# Minibinder against an ABM domain-containing protein

Target sequence: MSVVRIVRFKADPADTEEMLVRRAAMVDVVRAKVPGLVEARLSRLEDGTWMDQWHYRTPEDAAAAVADADRHPEVRAAFALVTDPVGEMAEIVDVR

Starting binder: SKTFLEKWNELKSESIKSAASDEEIKAIEQVVSGMKVDSPDDRFVLFILKQLLNIFKLKKRMKQ

The two are predicted to dock like this:
């Protein structure tokens, strides 16, 4: 059963362009290591909070990606621009 | 600490491909509760551990 990791976070508005560049590199590295990453969708909420949704084919794919995260400088670099991150994990029940 | 990261690496290698056990979840919770956040590295590692905890709790529920 597929799952989504949801992270809400803040970032300095002045860092937006750099954050997106670093995020693209992070996504590329994770997808290369974890083929089960289906999609990484970033949304901006009305109050400026970012909501990032990483869709994995299985919870095992999500675990593999997160467990290996500290070995990739691209992941650490993207995270460095993020403040107040709050994460949650959800089962995807229905997609149309 | 240095030994913390080594213990974490041992735990995650067993957990990645199997359903998380109560022992694995408890071990992660103990590390998270005892961790002092004094540096950017500590902040990053703590977030990783919290994300893994969320995943393992979901896996346990899905096995029911």
């Amino acid at each position: 059963m597929s799952v989504v990791r949801i992270v809400r976070f803040k970032a300095d508005p002045a860092d937006t362009e750099e954050m997106l560049v670093r995020r693209a590199a992070m996504v590329d590295v994770v997808r290369a290591k974890v083929p089960g990453l289906v999609e990484a969708r970033l949304s901006r909420l009305e109050d400026g909070t970012w909501m990032d949704q990483w869709h994995y084919r299985t919870p095992e794919d999500a675990a593999a990606a997160v467990a290996d995260a500290d070995r990739h400088p691209e992941v650490r670099a993207a995270f460095a621009l993020v403040t107040d991150p709050v994460g949650e994990m959800a089962e995807i029940v229905d997609v149309r | 600490s240095k030994t913390f990261l080594e213990k974490w690496n041992e735990l995650k290698s067993e957990s990645i491909k199997s359903a998380a056990s109560d022992e694995e979840i408890k071990a992660i919770e103990q590390v998270v509760s005892g961790m002092k956040v004094d540096s950017p590295d500590d902040r990053f590692v703590l977030f990783i551990l919290k994300q893994l905890l969320n995943i393992f709790k979901l896996k346990k529920r899905m096995k029911q």

All structures and binding effects here are computed predictions, not experimental measurements.

## 1. Position 17

K to N at position 17 gives predicted affinity on par with the parent, the best design so far. Neither side chain at this helix 1 site holds a target contact, although binder W8 gains a hydrogen bond to target D70. The parent stays.

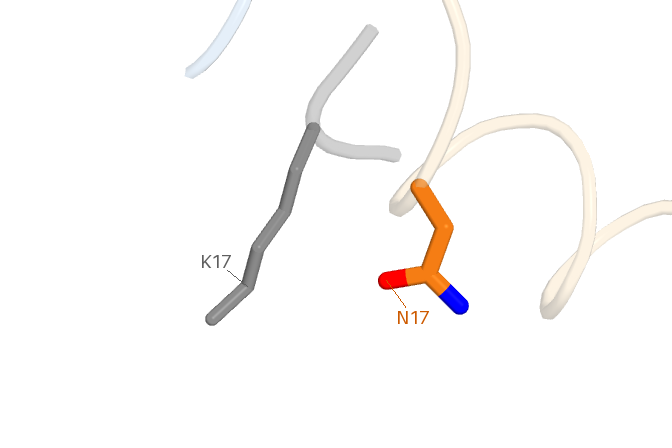
K to N at position 17, old binder overlaid, with no target residue in range; close-ups show old side chains gray, new ones orange and target residues blue. Here and below, any dashes link polar atoms that lie close in one sampled model; the text goes by what most predictions agree on, which may be fewer bonds.

## 2. Position 16

If I to V is made at position 16, binding is expected to be comparable. I16, in helix 1, rests against target A67, which the shorter valine only grazes. The substitution is not kept.

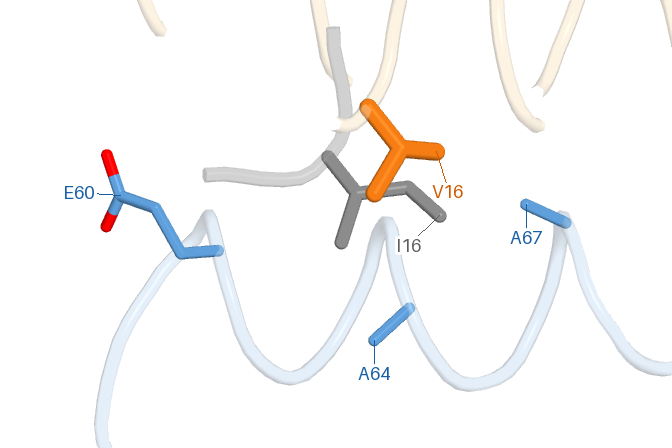
I to V at position 16, with target E60, A64 and A67.

## 3. Positions 41, 45 and 48

The mutant with D to E at position 41, V to I at 45 and I to L at 48 is predicted to bind more tightly. In helix 3, E41 keeps the salt bridge to target R76, I45 newly brushes D70, and L48 covers V66, A69 and D70 as isoleucine did. Binder W8 gains packing on target V66 and D70 and a hydrogen bond to D70.

These conservative changes may seat the helices better, but none can be credited alone. This becomes the parent.

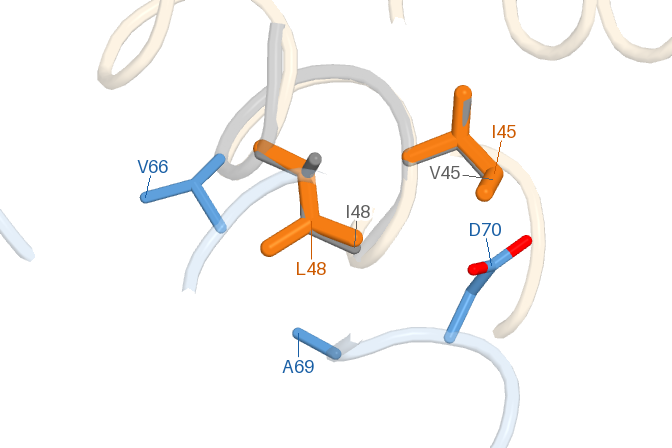
I to L at position 48 and V to I at 45, with target V66, A69 and D70.

## 4. Position 11

For L to I at position 11, the prediction is better binding. Neither residue has a steady target contact, but binder L52 gains packing on target A63, and L58 on E91. An indirect effect through helix 1 is plausible. I11 is carried forward.

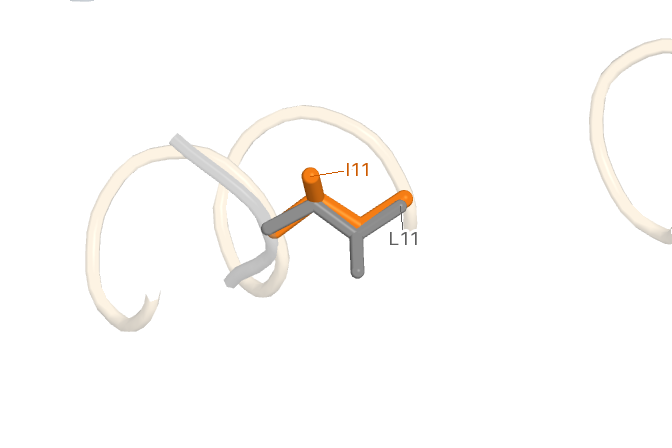
L to I at position 11, with no target residue in range.

## 5. Positions 44 and 45

F to L at position 44 with I to V at 45 gives a predicted affinity loss. Leucine retains target D70, R76 and F79 but misses V75, and binder E41 loses its salt bridge to R76. Position 45 grazes D70 either way. The phenyl ring probably fills this site better, though neither change is isolated. Both are dropped.

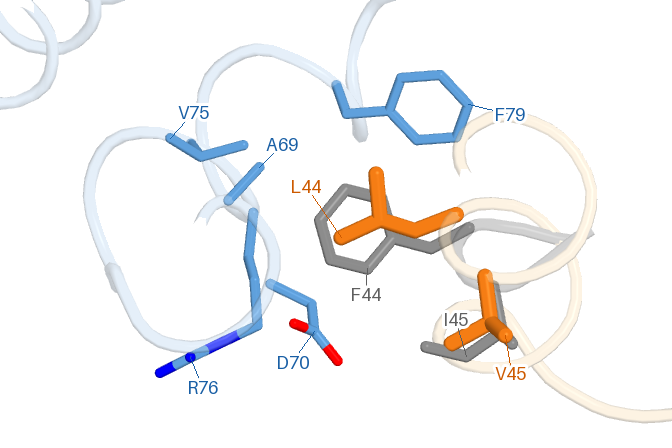
F to L at position 44 and I to V at 45, with target A69, D70, V75, R76 and F79.

## 6. Positions 12 and 41

If K to Y at position 12 and E to Q at 41 are made, binding is expected to be far poorer. Both remove a charge, and the salt bridges to target D70 and R76 disappear. Y12 only skims target A63, while binder W8 loses its packing on V66 and A67 and its hydrogen bond to D70. Charge pairing likely helps anchor this region. The parent stays.

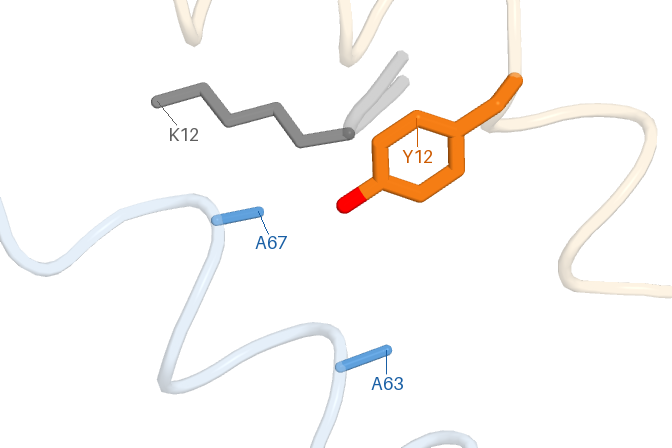
K to Y at position 12, old binder overlaid, with target A63 and A67.

## 7. Positions 8, 11 and 51

The mutant with W to L at position 8, I to L at 11 and Q to E at 51 is predicted to bind less tightly. Leucine lacks the indole's breadth and hydrogen-bond donor: L8 keeps target A67 but loses V66 and D70. Binder K12 also loses its salt bridge to D70, and position 11 reverts to the less favored residue. E51 gains a salt bridge to target R5, apparently too little to compensate. None is kept.

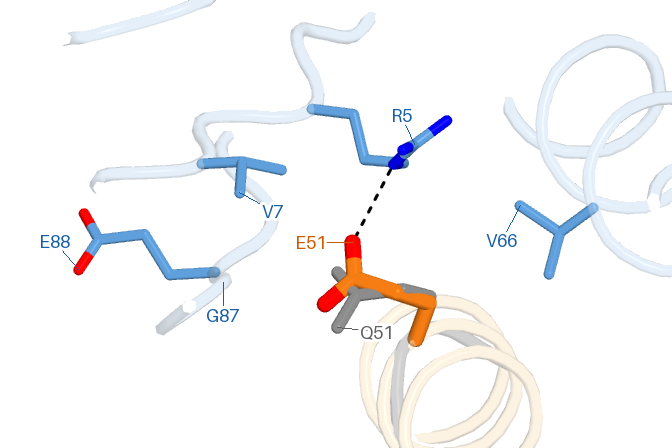
Q to E at position 51, with target R5, V7 and V66.

## 8. Positions 44 and 48

For F to V at position 44 with L to K at 48, the prediction is much worse binding. The mutant cannot be placed reliably, so its contacts are unknown. Valine would presumably underfill the site by target V75 and F79, while lysine would bring a charge against nonpolar V66 and A69. The parent stays.

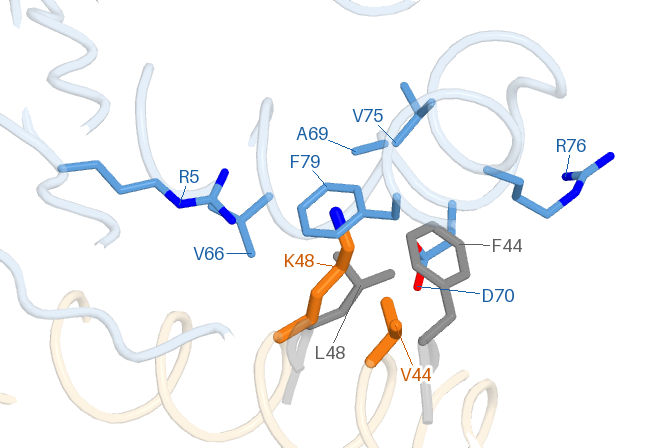
L to K at position 48 and F to V at 44, with target V66, A69, D70, V75 and F79.

## 9. Positions 43 and 47

R to W at position 43 with F to Y at 47 gives a large predicted affinity loss. R43 lies on target F79 and hydrogen bonds to the backbone of F79 and V82, whereas tryptophan only brushes F79 and P85. Y47 keeps target F79 and P85 but loses V7. Arginine's long, flexible reach may suit those backbone carbonyls better than a rigid ring. Both are dropped.

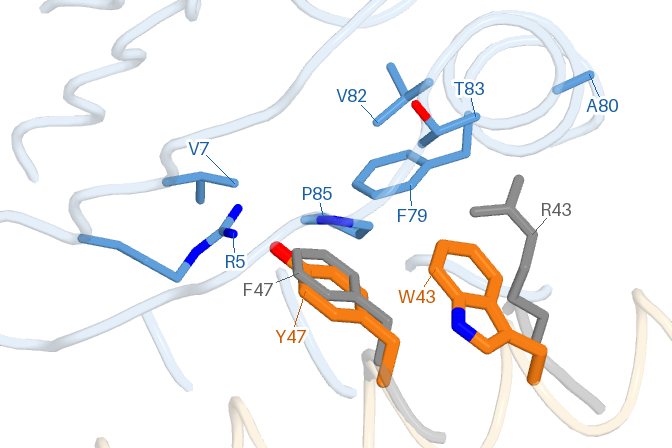
F to Y at position 47 and R to W at 43, with target V7, F79, V82 and P85.

## 10. Positions 12, 43 and 51

If K to F at position 12, R to M at 43 and Q to E at 51 are made, binding is expected to be far poorer. F12 loses target A67 and the D70 salt bridge, and M43 cannot donate arginine's hydrogen bonds. Binder W8 loses target V66 and its hydrogen bond to D70. E51 again pairs with target R5, but the losses seem to dominate. The parent stays.

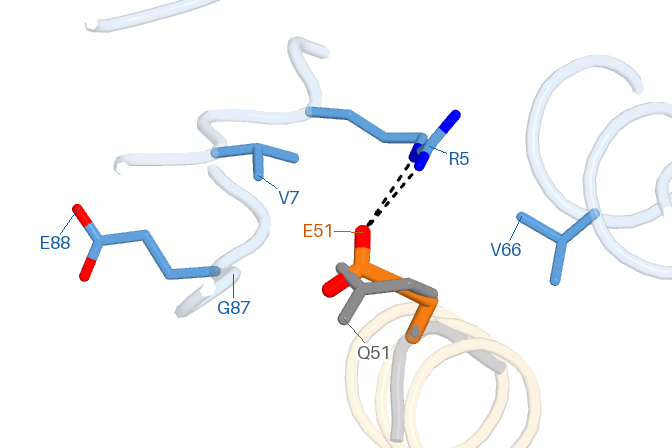
Q to E at position 51, with target R5, V7 and V66.

## 11. Positions 16 and 20

The mutant with I to V at position 16 and A to G at 20 is predicted to bind more tightly. I16 has no steady contact in this parent, whereas V16 nestles against target A63 and A64. Position 20, in a loop, makes no contact before or after.

Valine alone was neutral in mutant 2, so its benefit may depend on glycine's flexibility or the earlier substitutions. This becomes the parent.

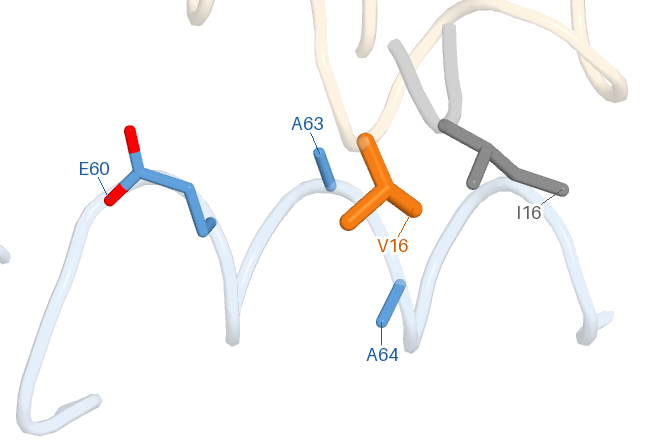
I to V at position 16, with target E60, A63 and A64.

## 12. Position 15

For S to T at position 15, the prediction is worse binding. Threonine packs against target A63 and A67, which serine only grazes, but neighboring binder V16 loses A63 and A64. The added methyl may prop helix 1 away from the target. S15 stays.

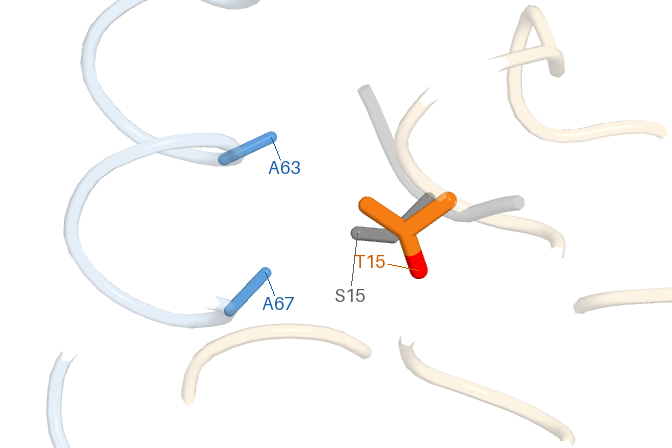
S to T at position 15, with target A63 and A67.

## 13. Position 30

Q to K at position 30 gives a predicted affinity loss. This helix 2 site has no steady target contact with either residue. Binder V16 loses target A63 while helix 3 gains some packing, so the contacts offer no clear explanation. Q30 stays.

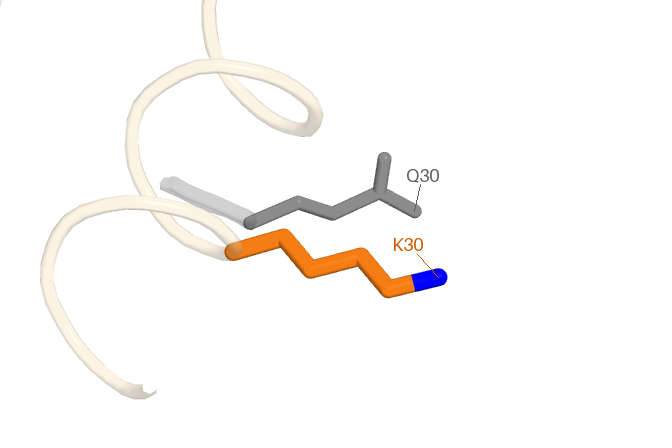
Q to K at position 30, with no target residue in range.

## 14. Position 32

If V to I is made at position 32, binding is expected to be comparable. The extra carbon sits in helix 2 and leaves the interface unchanged. The parent stays.

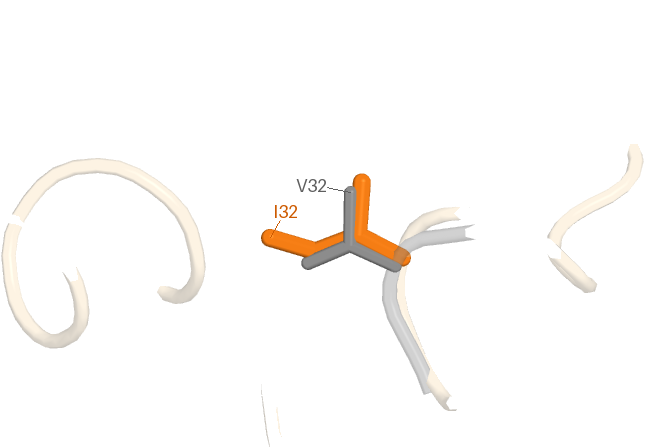
V to I at position 32, with no target residue in range.

## 15. Positions 17 and 40

The mutant with K to N at position 17 and P to A at 40 is predicted to bind about as tightly as the parent. Neither site engages the target, and binder V16 loses target A63 without evident cost. Neither change is kept.

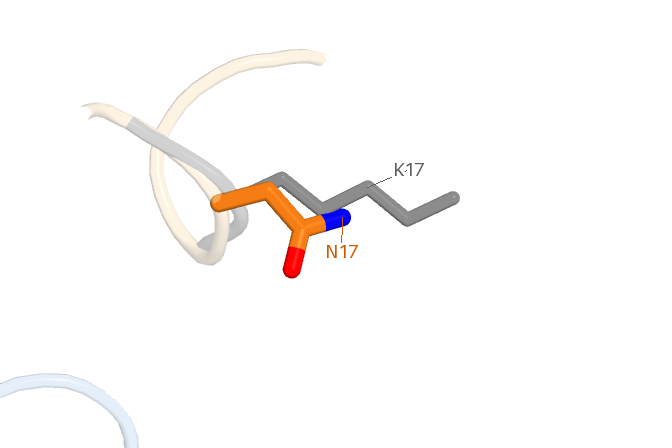
K to N at position 17, with no target residue in range.

## 16. Positions 47 and 51

For F to Y at position 47 with Q to N at 51, the prediction is little change in binding. Tyrosine trades packing on target V7 for a hydrogen bond to R5, while the shorter N51 loses R5 but keeps V66. These may balance out. Tolerance of Y47 here suggests that W43 was the larger problem in mutant 9. The parent stays.

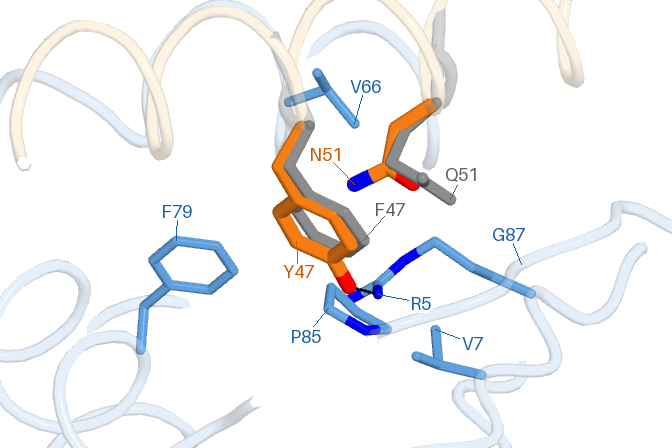
F to Y at position 47 and Q to N at 51, with target R5, V7, V66, F79 and P85.

## 17. Position 16

V to I at position 16 gives a predicted affinity loss. Isoleucine loses valine's packing on target A63 and A64, although binder I55 gains P59 and V66. This isolates position 16 and suggests that the smaller side chain fits better in this background. V16 stays.

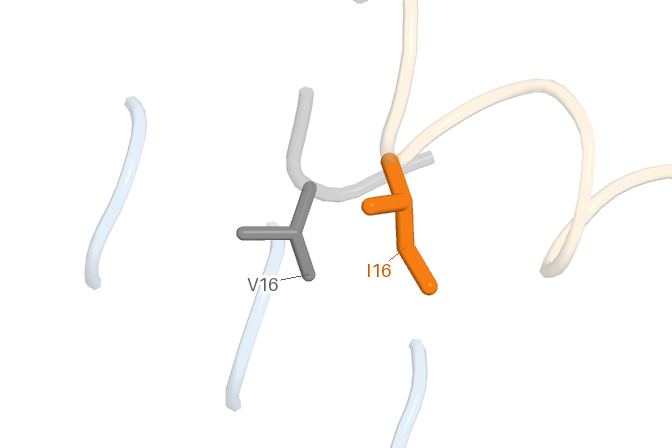
V to I at position 16, old binder overlaid, with no target residue in range.

## Final design

The best design is mutant 11, carrying I11, V16, G20, E41, I45 and L48. It is predicted to bind far better than the starting binder, with a confidently modelled interface.

Final sequence: SKTFLEKWNEIKSESVKSAGSDEEIKAIEQVVSGMKVDSPEDRFILFLLKQLLNIFKLKKRMKQ

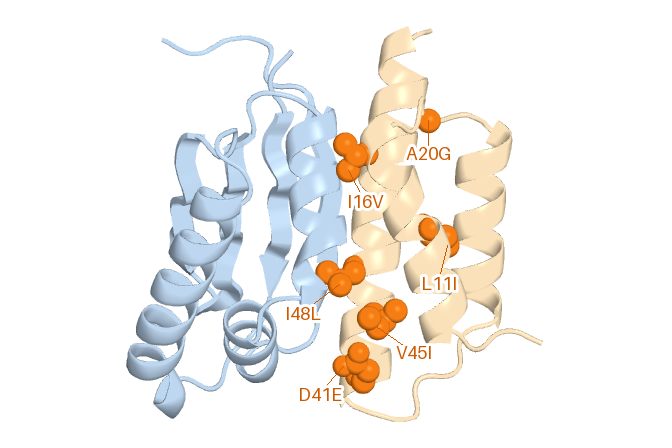
The final complex, target pale blue and binder pale orange, with side chains that differ from the start as orange spheres.

## What the target wants

The predictions favor a nonpolar face on binder helix 3. F44 covers target V75 and F79, an aromatic at 47 meets F79 and P85, and L48 covers V66 and A69. Binder L52, I55, L58 and M62 extend this face toward target A63, M89, V3 and M1, but were never varied.

Polar partners appear to secure the edges: binder K12 and W8 for target D70, an acid at 41 for R76, and R43 for the backbone at V82. On helix 1, the predictions favor small S15 and V16 against the target's alanines, with I11 helping indirectly.

They argue against shrinking binder F44 or W8, charging position 48, removing the charges at 12, 41 and 43, or enlarging 15 and 16, though much of this rests on combined substitutions. A new contact, such as a salt bridge to target R5, need not improve predicted binding when existing ones are lost.